Redesigning a nanobody against a Bacteroidales protein

Our target was a nucleotidyltransferase domain-containing protein from Bacteroidales.

Here is the target sequence: MVDRRNVIIKEISRLAGQMFSTGTGTVYLYGSQARGDSSPHSDWDILIVTDDSIATDDDFRYFAFPFAEIGWRYGEQITPLHYTKSQWDAEKDTAFYSNVLADAIKL

And here is the starting nanobody, numbered sequentially like the target: EVQLLESGGGEVQPGGSLRLSCAASGFTFSDYYMSWYRQAPGKQREWVSTINTEGYTLYAESVKGRFTISRDNAKNTLYLQMSSLRAEDTAVYYCATTDMVDGFYYRGGRVYWGQGTLVTVKP

This is the structural model for those sequences.
Amino acid sequence: MVDRRNVIIKEISRLAGQMFSTGTGTVYLYGSQARGDSSPHSDWDILIVTDDSIATDDDFRYFAFPFAEIGWRYGEQITPLHYTKSQWDAEKDTAFYSNVLADAIKL
Amino acid sequence: EVQLLESGGGEVQPGGSLRLSCAASGFTFSDYYMSWYRQAPGKQREWVSTINTEGYTLYAESVKGRFTISRDNAKNTLYLQMSSLRAEDTAVYYCATTDMVDGFYYRGGRVYWGQGTLVTVKP
């Protein structure tokens, strides 16, 4: 049967579409799961970038943590990172920024 | 009434360790996710770590590998073991939960906060 990767991607994409239906945020898969070279125990690395206009006093709780709960329901460790657009643009000169963008798949 | 009381803060040298505790009452502790947040002077409160009802954990990238969250459901107590402390870890640390059984944020609910415990990492 189809591997669990496709199921997890569909669930993350479904939540991302629901959460950002007005286009106020973008979710990326990166790292080994995006490259397709993951091991059975690899985490799922996702990046959530939200418009500054929807910032809250607890952005991680509202925009990132729901994805970790998806992982737990499927026996997977999803490791979400959240930035506002301004925060993400401020990382543009870092190795992390370049490494993420090299692998990223928009979900 | 939900009550959360943090303790264990203090002054420490860079590279040092502290263990924070949070005594909880007024709810069935084992049914709820528990979290630590922190707030440095002049900054917004930021999420640090969460532990769910089954013991699974999640950490902010800035503390991963240095901080360990744990809970003792028999004692209604949440812990944060902090090691390799840095100046940027200086903050008031808050224990937090919601009124949402077996969840933290998706379904909304009120966030309950303790009064905080100050951690100061000396230069």
């Amino acid at each position: 049967m189809v591997d669990r990767r496709n199921v997890i991607i569909k669930e993350i994409s479904r939540l991302a579409g629901q959460m950002f239906s007005t286009g106020t945020g973008t979710v990326y898969l990166y790292g080994s799961q995006a490259r397709g070279d993951s091991s059975p125990h690899s985490d799922w690395d996702i990046l959530i970038v939200t418009d500054d206009s929807i910032a809250t006093d607890d952005d991680f709780r509202y925009f990132a943590f729901p994805f970790a709960e998806i992982g737990w329901r499927y026996g997977e460790q999803i490791t979400p990172l959240h930035y506002t657009k301004s925060q993400w643009d401020a990382e543009k000169d870092t190795a992390f920024y370049s490494n993420v963008l090299a692998d990223a798949i928009k979900l | 009434e939900v009550q959360l009381l943090e303790s264990g803060g203090g002054e420490v040298q860079p590279g040092g360790s502290l263990r924070l505790s949070c005594a909880a009452s007024g709810f069935t502790f084992s049914d709820y996710y528990m979290s630590w947040y922190r707030q440095a002077p002049g900054k917004q409160r930021e999420w640090v770590s969460t532990i769910n009802t089954e013991g699974y954990t999640l950490y902010a990238e800035s503390v991963k590998g240095r901080f360990t969250i744990s809970r003792d459901n028999a004692k209604n107590t949440l812990y944060l073991q902090m090691s390799s402390l840095r100046a940027e870890d200086t903050a008031v640390y808050y224990c937090a939960t919601t009124d949402m059984v077996d969840g933290f944020y998706y379904r909304g609910g009120r966030v309950y906060w303790g009064q905080g415990t100050l951690v100061t990492v000396k230069p």

Every structure and outcome you will meet was computed, and nothing was measured at the bench.

We began with L58Y + F104E + Y105L, and predicted affinity was far lower. In the starting binder, our first baseline, L58 of CDR2 rested against the target's F60, F65, A68 and P80. In CDR3, Y105 lay against the target's R61 and F65, while F104 grazed its E69. The new design could not be placed reliably, so we had only the old contacts to reason from. Tyrosine may have crowded a nonpolar patch, and glutamate may have been repelled by E69.

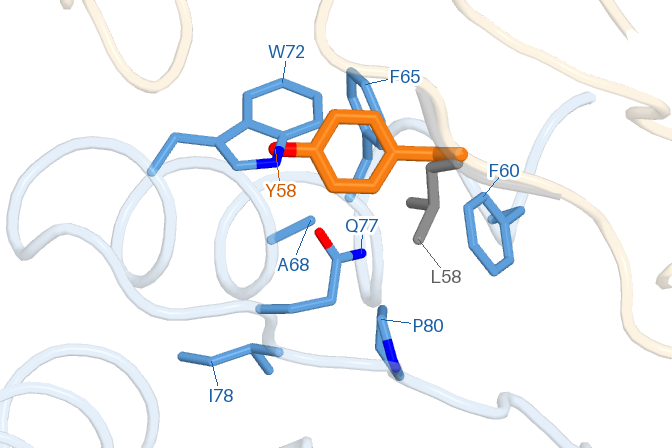
L58Y laid onto the baseline pose near target F60, F65, A68 and P80, with the old side chain gray, the new one orange and target residues blue. These views use one predicted model apiece and draw its polar contacts as dashes; the text follows the consensus of the predictions, so the two can differ.

Next came Y33F + Y56D, which underperformed badly in silico. The binder's Y33, in CDR1, had touched the target's F65 and W72 and hydrogen-bonded to its E69, and Y56 in CDR2 had also leaned on that tryptophan. No dependable pose emerged. Phenylalanine lacks the hydroxyl for such a bond, and aspartate is a poor substitute for a ring, so either loss could have mattered.

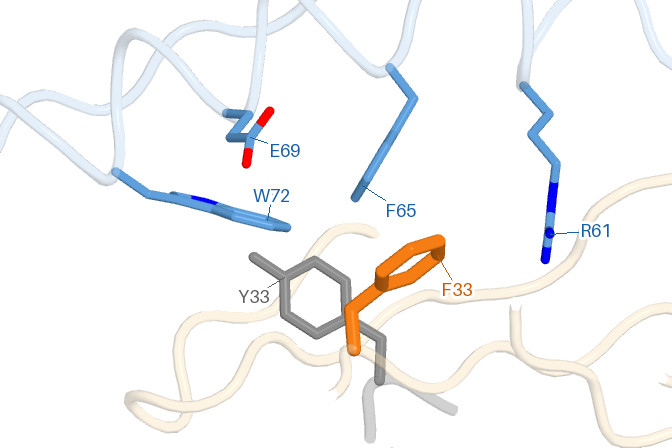
Y33F beside target R61, F65, E69 and W72.

With G103L + Y105F, the predicted effect was strongly negative. The binder's G103 had only brushed the target's E69, but glycine permits backbone shapes that leucine resists, so CDR3 may have been distorted. The ring at binder position 105 also lost its hydroxyl. With the placement uncertain, we could not tell these explanations apart.

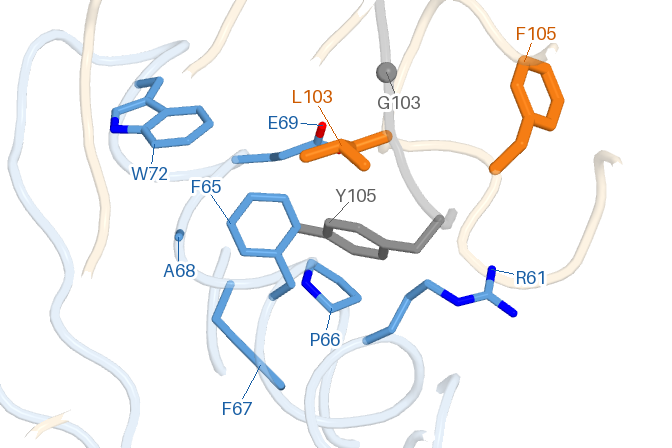
G103L + Y105F superimposed on the baseline pose, near target R61, F65, P66 and E69.

The design carrying Y33M + T50F had much lower predicted affinity. Both original side chains had met the target's F65, and their replacements yielded no trustworthy complex. Methionine gave up the ring and hydroxyl of the binder's Y33, while phenylalanine may have been too large for the space that T50 filled in CDR2.

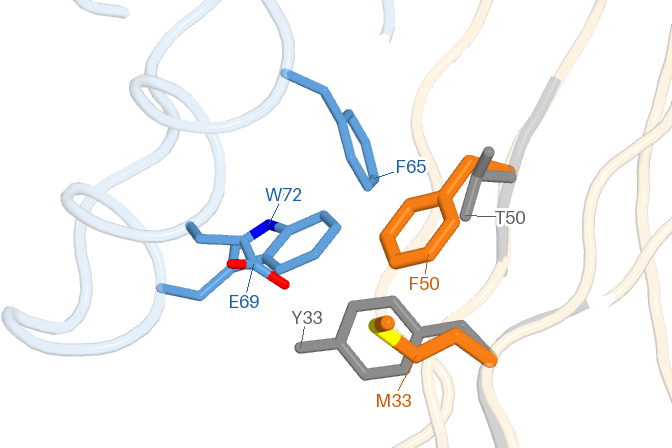
Y33M + T50F laid onto the baseline pose beside target F65, E69 and W72.

After F29L + N52S, the modelled interface deteriorated sharply. The binder's N52, in CDR2, had sat against the target's W72, whereas F29 in CDR1 had made no lasting contact. The design found no settled pose, and the old contacts hardly explained so large a drop. Phenylalanine at 29 often supports CDR1 from inside, so an indirect effect was possible.

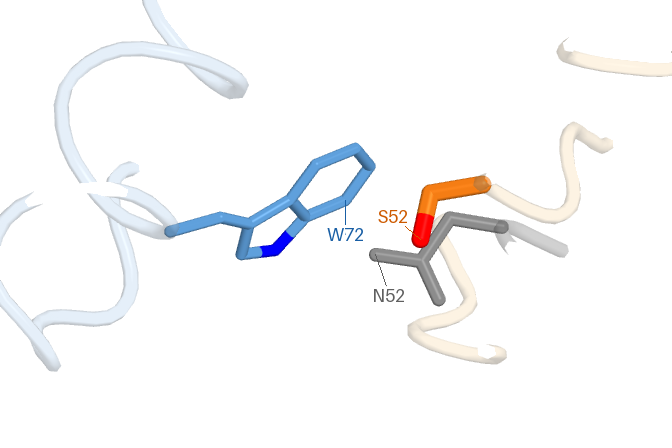
N52S next to target W72.

Then we had L58S + Y105N, and it underperformed by a wide margin in silico. Smaller, polar side chains replaced the binder's leucine and tyrosine, which had both helped cover the target's F65 and its surroundings. There was no reliable structure to inspect, but a loss of buried nonpolar surface seemed a reasonable inference.

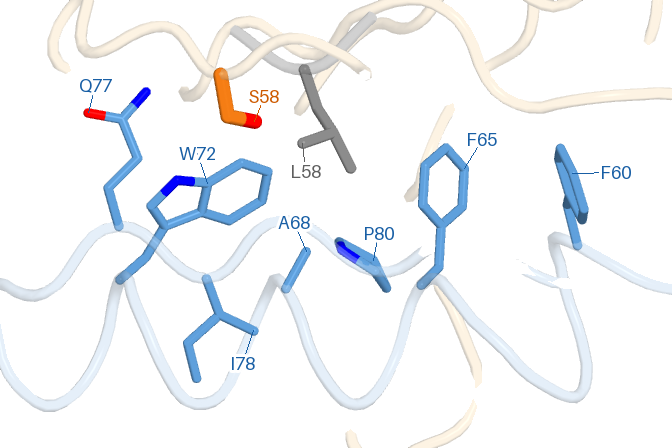
L58S among target F60, F65, A68 and P80.

For N52A + F104R + Y105L, predicted affinity was again far lower. These changes shortened the binder side chain facing the target's W72, put a positive charge near its E69, and took a ring away from its R61 and F65. You might expect arginine to pair with that glutamate, but no convincing pose appeared, and no single change could be blamed.

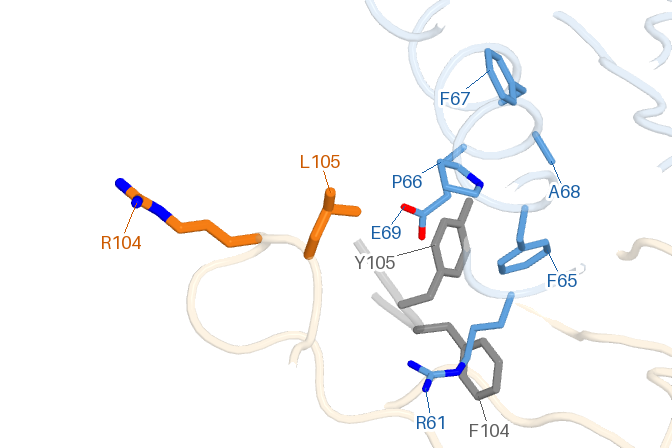
F104R + Y105L placed on the baseline pose, with target R61, F65, P66 and E69.

Now consider Y105H + Y106D, which outperformed the baseline in silico. The binder's H105 stayed against the target's R61, traded F65 for P66, and formed a hydrogen bond to E69. Binder position 106 went from grazing the target's E69 to grazing its R61, and the backbone of the binder's F104 gained a hydrogen bond to that arginine. A compact polar ring and a nearby acid plausibly suited this charged stretch of helix, though we could not divide the credit. Both changes went into the new baseline.

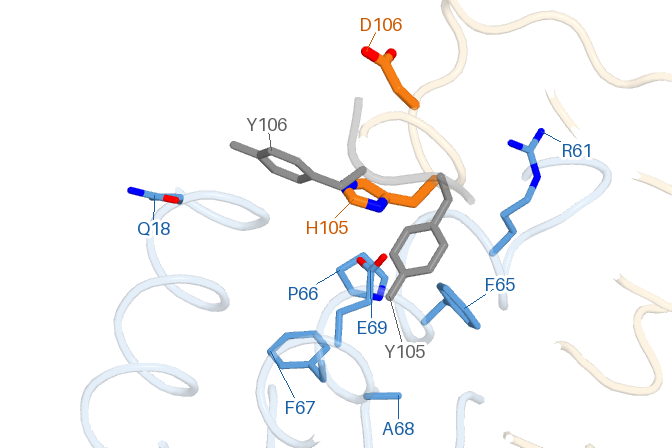
Y105H + Y106D with target R61, F65, P66 and E69.

From there, N52S + F104L + H105Y had a negative predicted effect. The binder's S52 still reached the target's W72. However, F104 had lain against the target's R61 and F65, with its backbone bonded to R61, and L104 merely skimmed the target's E69 and R73. The restored Y105 touched the target's L15 and P66 without histidine's hydrogen bond. Those losses apparently outweighed a new contact between the binder's V111 and the target's R61, and the baseline stood.

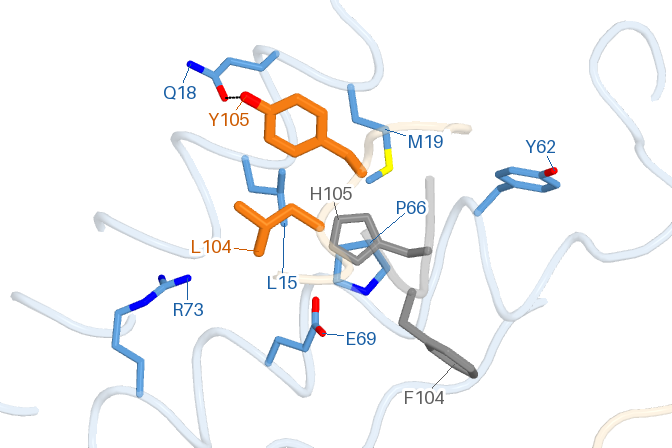
F104L + H105Y, with the old binder laid onto the new pose, near target L15, P66, E69 and R73.

With N52S + T98M + H105Y, the modelled interface improved. In CDR3, T98 had made no consistent contact, but M98 settled against the target's F60, R61 and F65, its backbone hydrogen-bonding to R61. The binder shifted, keeping S52 on the target's W72 and bringing Y105 to its L15. Backbone hydrogen bonds formed from binder T57 to target Q77 and from binder T97 to target R61, which the binder's V111 now touched too. In exchange, the binder lost the hydrogen bonds made by H105 and F104, and its L58 left the target's F65 and A68.

This design shared two changes with the previous one, which suggested that a flexible, nonpolar methionine suited those aromatic rings. But it also kept F104, so the comparison did not isolate T98M. All three changes were carried into the baseline.

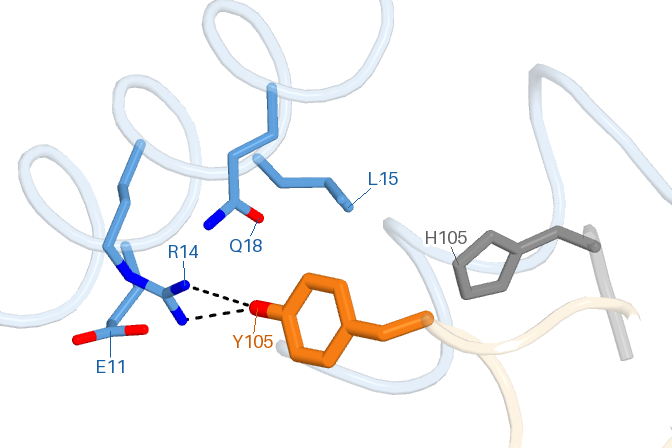
H105Y, with the old binder laid onto the new pose, beside target E11, R14, L15 and Q18.

On that background, S52L + M98D gave much lower predicted affinity. No credible pose remained. Aspartate put a short, charged group where the binder's methionine had met the target's F60 and F65, probably a costly thing to bury even with its R61 nearby. Leucine at binder position 52 also added bulk beside the target's W72.

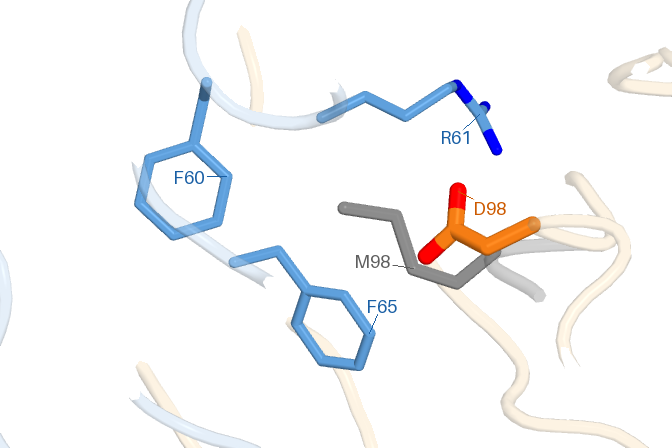
M98D overlaid on the baseline pose against target F60, R61 and F65.

The pair Y56K + L58Y underperformed heavily in silico. In the baseline, the binder's Y56 and L58 both touched the target's W72, with L58 also reaching its F60 and P80. The new complex was too uncertain to read, but lysine removed an aromatic partner for the tryptophan, and tyrosine may not have fitted where leucine had. Both designs containing L58Y had now fared poorly, although each carried other changes.

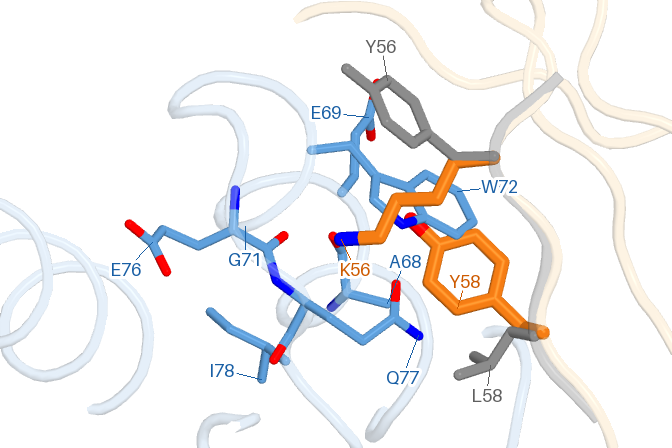
Y56K + L58Y set on the baseline pose near target A68, E69, W72 and Q77.

When T50Y + D99E + F104R went in, the modelled interface deteriorated severely. The binder's T50 had touched the target's F65, D99 had sat close to the like-charged target E69, and F104 had by now moved against the target's L15, I70 and R73. Without a dependable pose, we had several suspects. Tyrosine may have crowded F65, glutamate preserved the unfavorable charge, and arginine brought a positive group to a partly nonpolar patch that already held one.

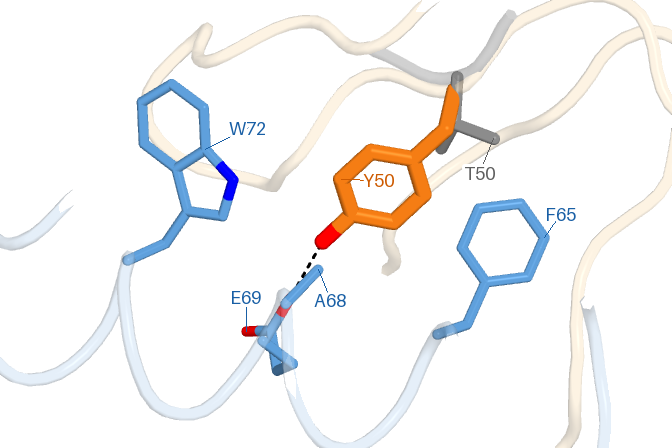
T50Y facing target F65, A68, E69 and W72.

For F104L + Y105I, the predicted effect was roughly neutral. The binder's L104 kept contact with the target's L15 and exchanged I70 and R73 for Q18 and M19. Binder position 105 moved from the target's L15 to its R61 and Y62. Elsewhere, the binder's L58 regained the target's A68, while M98 lost touch with the target's F60. Gains and losses seemed to cancel, and neither change was kept.

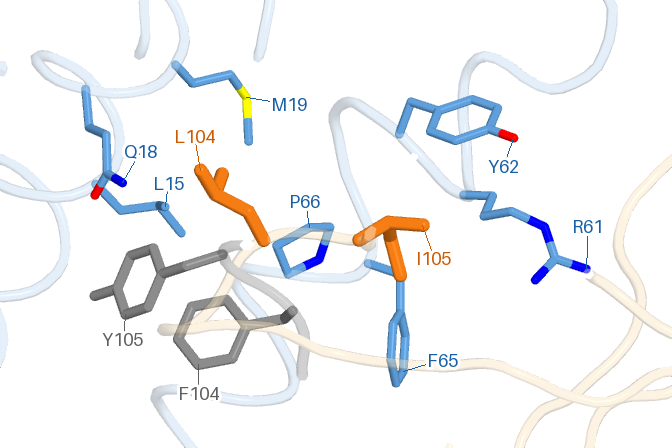
F104L + Y105I, with the old binder laid onto the new pose, near target L15, Q18, M19, R61 and Y62.

With M100L + F104L, predicted affinity was higher. In CDR3, M100 had only brushed the target's E69, whereas L100 nestled against its F65, P66 and E69. The binder's L104 again met the target's L15, Q18 and M19, and the unchanged Y105 swung from the target's L15 to its R61 and Y62. In the binder's framework, Q44 gained a hydrogen bond to the backbone of target D57. A branched leucine at 100 may have fitted the helix surface better, a reading consistent with F104L having brought no gain alongside other partners. Still, M100L was never tested alone. This design became the baseline.

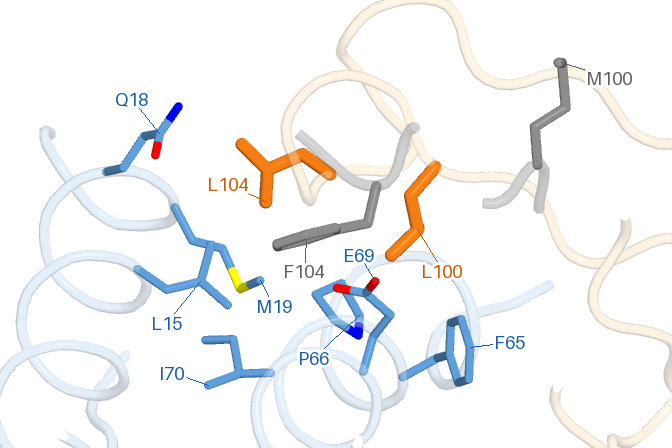
M100L + F104L with target L15, Q18, M19, F65, P66 and E69.

Next, L58V + L100R had a large negative predicted effect. The binder could no longer be positioned with any certainty. Valine may have been too short to span the target's F60, W72 and P80. Arginine offered a possible partner for the target's E69, but it replaced a leucine that had covered the nonpolar F65 and P66 beside it.

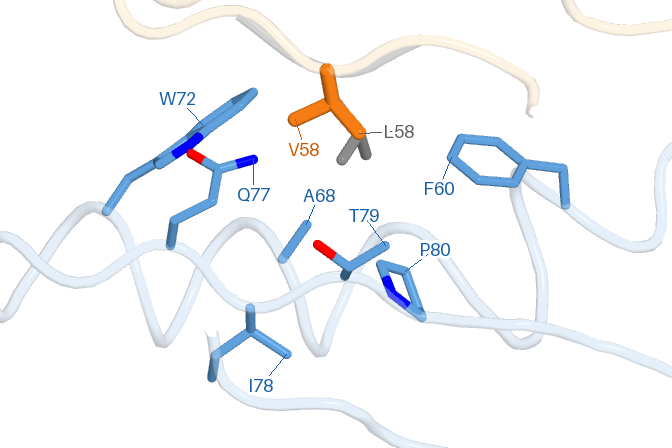
L58V laid onto the baseline pose near target F60, W72 and P80.

The design with S52P + T97K greatly underperformed the baseline in silico. The binder's P52 still touched the target's W72, but the pose shifted, and K97 made no stable contact where the T97 backbone had bonded to the target's R61. The hydrogen bonds from binder Q44 to target D57 and from binder T57 to target Q77 disappeared, as did the contact of binder L58 with target F60. The binder's Y56 gained hydrogen bonds to the target's A68 and W72 and a contact with its Q77, apparently too little compensation. Either a rigid proline or a long, charged lysine could have driven the rearrangement.

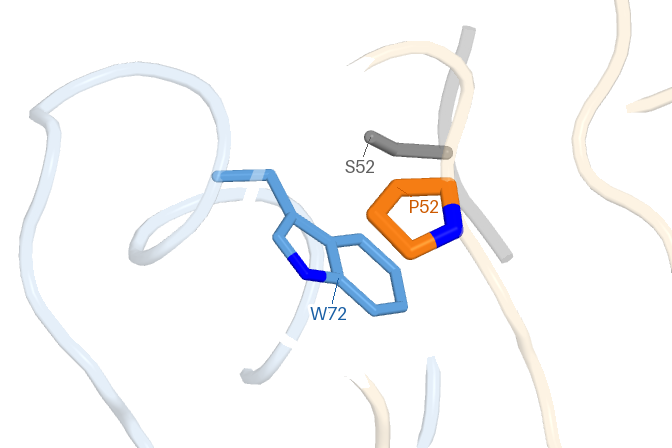
S52P alongside target W72.

So the best design overall was the baseline reached with M100L + F104L. It differed from the start by N52S + T98M + M100L + F104L + Y106D, position 105 having returned to tyrosine. Its predicted affinity was far higher than that of the starting nanobody, and its interface was modelled with confidence.

Here is its sequence: EVQLLESGGGEVQPGGSLRLSCAASGFTFSDYYMSWYRQAPGKQREWVSTISTEGYTLYAESVKGRFTISRDNAKNTLYLQMSSLRAEDTAVYYCATMDLVDGLYDRGGRVYWGQGTLVTVKP

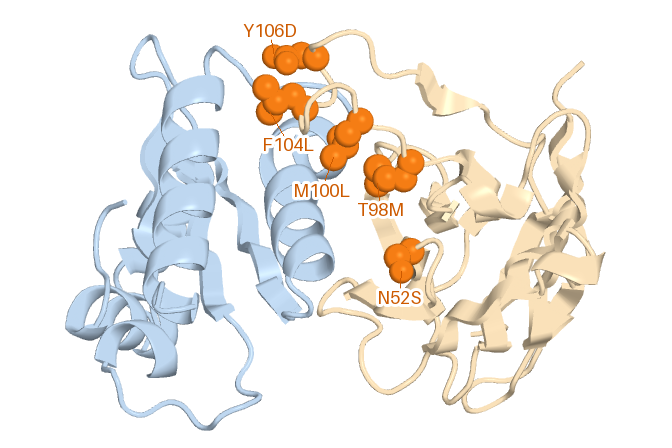
The whole final complex, with the target pale blue, the binder pale orange and the side chains that differ from the start as orange spheres.

What, then, did this target want from a binder? The predictions favored nonpolar cover for its F60, F65 and W72. The binder supplied that with aromatic rings at Y33, W47 and Y56, small side chains at T50 and S52, and aliphatic ones at L58, M98 and L100. Further along CDR3, L104 reached the target's L15 and M19, while Y105 and D106 lay against its Y62. Hydrogen bonds surrounded this core, running from binder Y33 to target E69, from framework Y37 to target D58 and R61, from framework Q44 to the target backbone at T56 and D57, and from the binder backbone at T57 and T97 to target Q77 and R61, respectively.

The predictions disfavored designs that put charge at binder positions 56, 97, 98, 100 or 104, placed a large ring at 50, used leucine or proline at 52, or replaced Y33 or L58. Because changes always came in groups, take those as cautions about likely causes. What the predictions favored most was keeping the aromatic contacts and their hydrogen bonds, while giving CDR3 uncharged, nonpolar side chains able to reach the target's helices.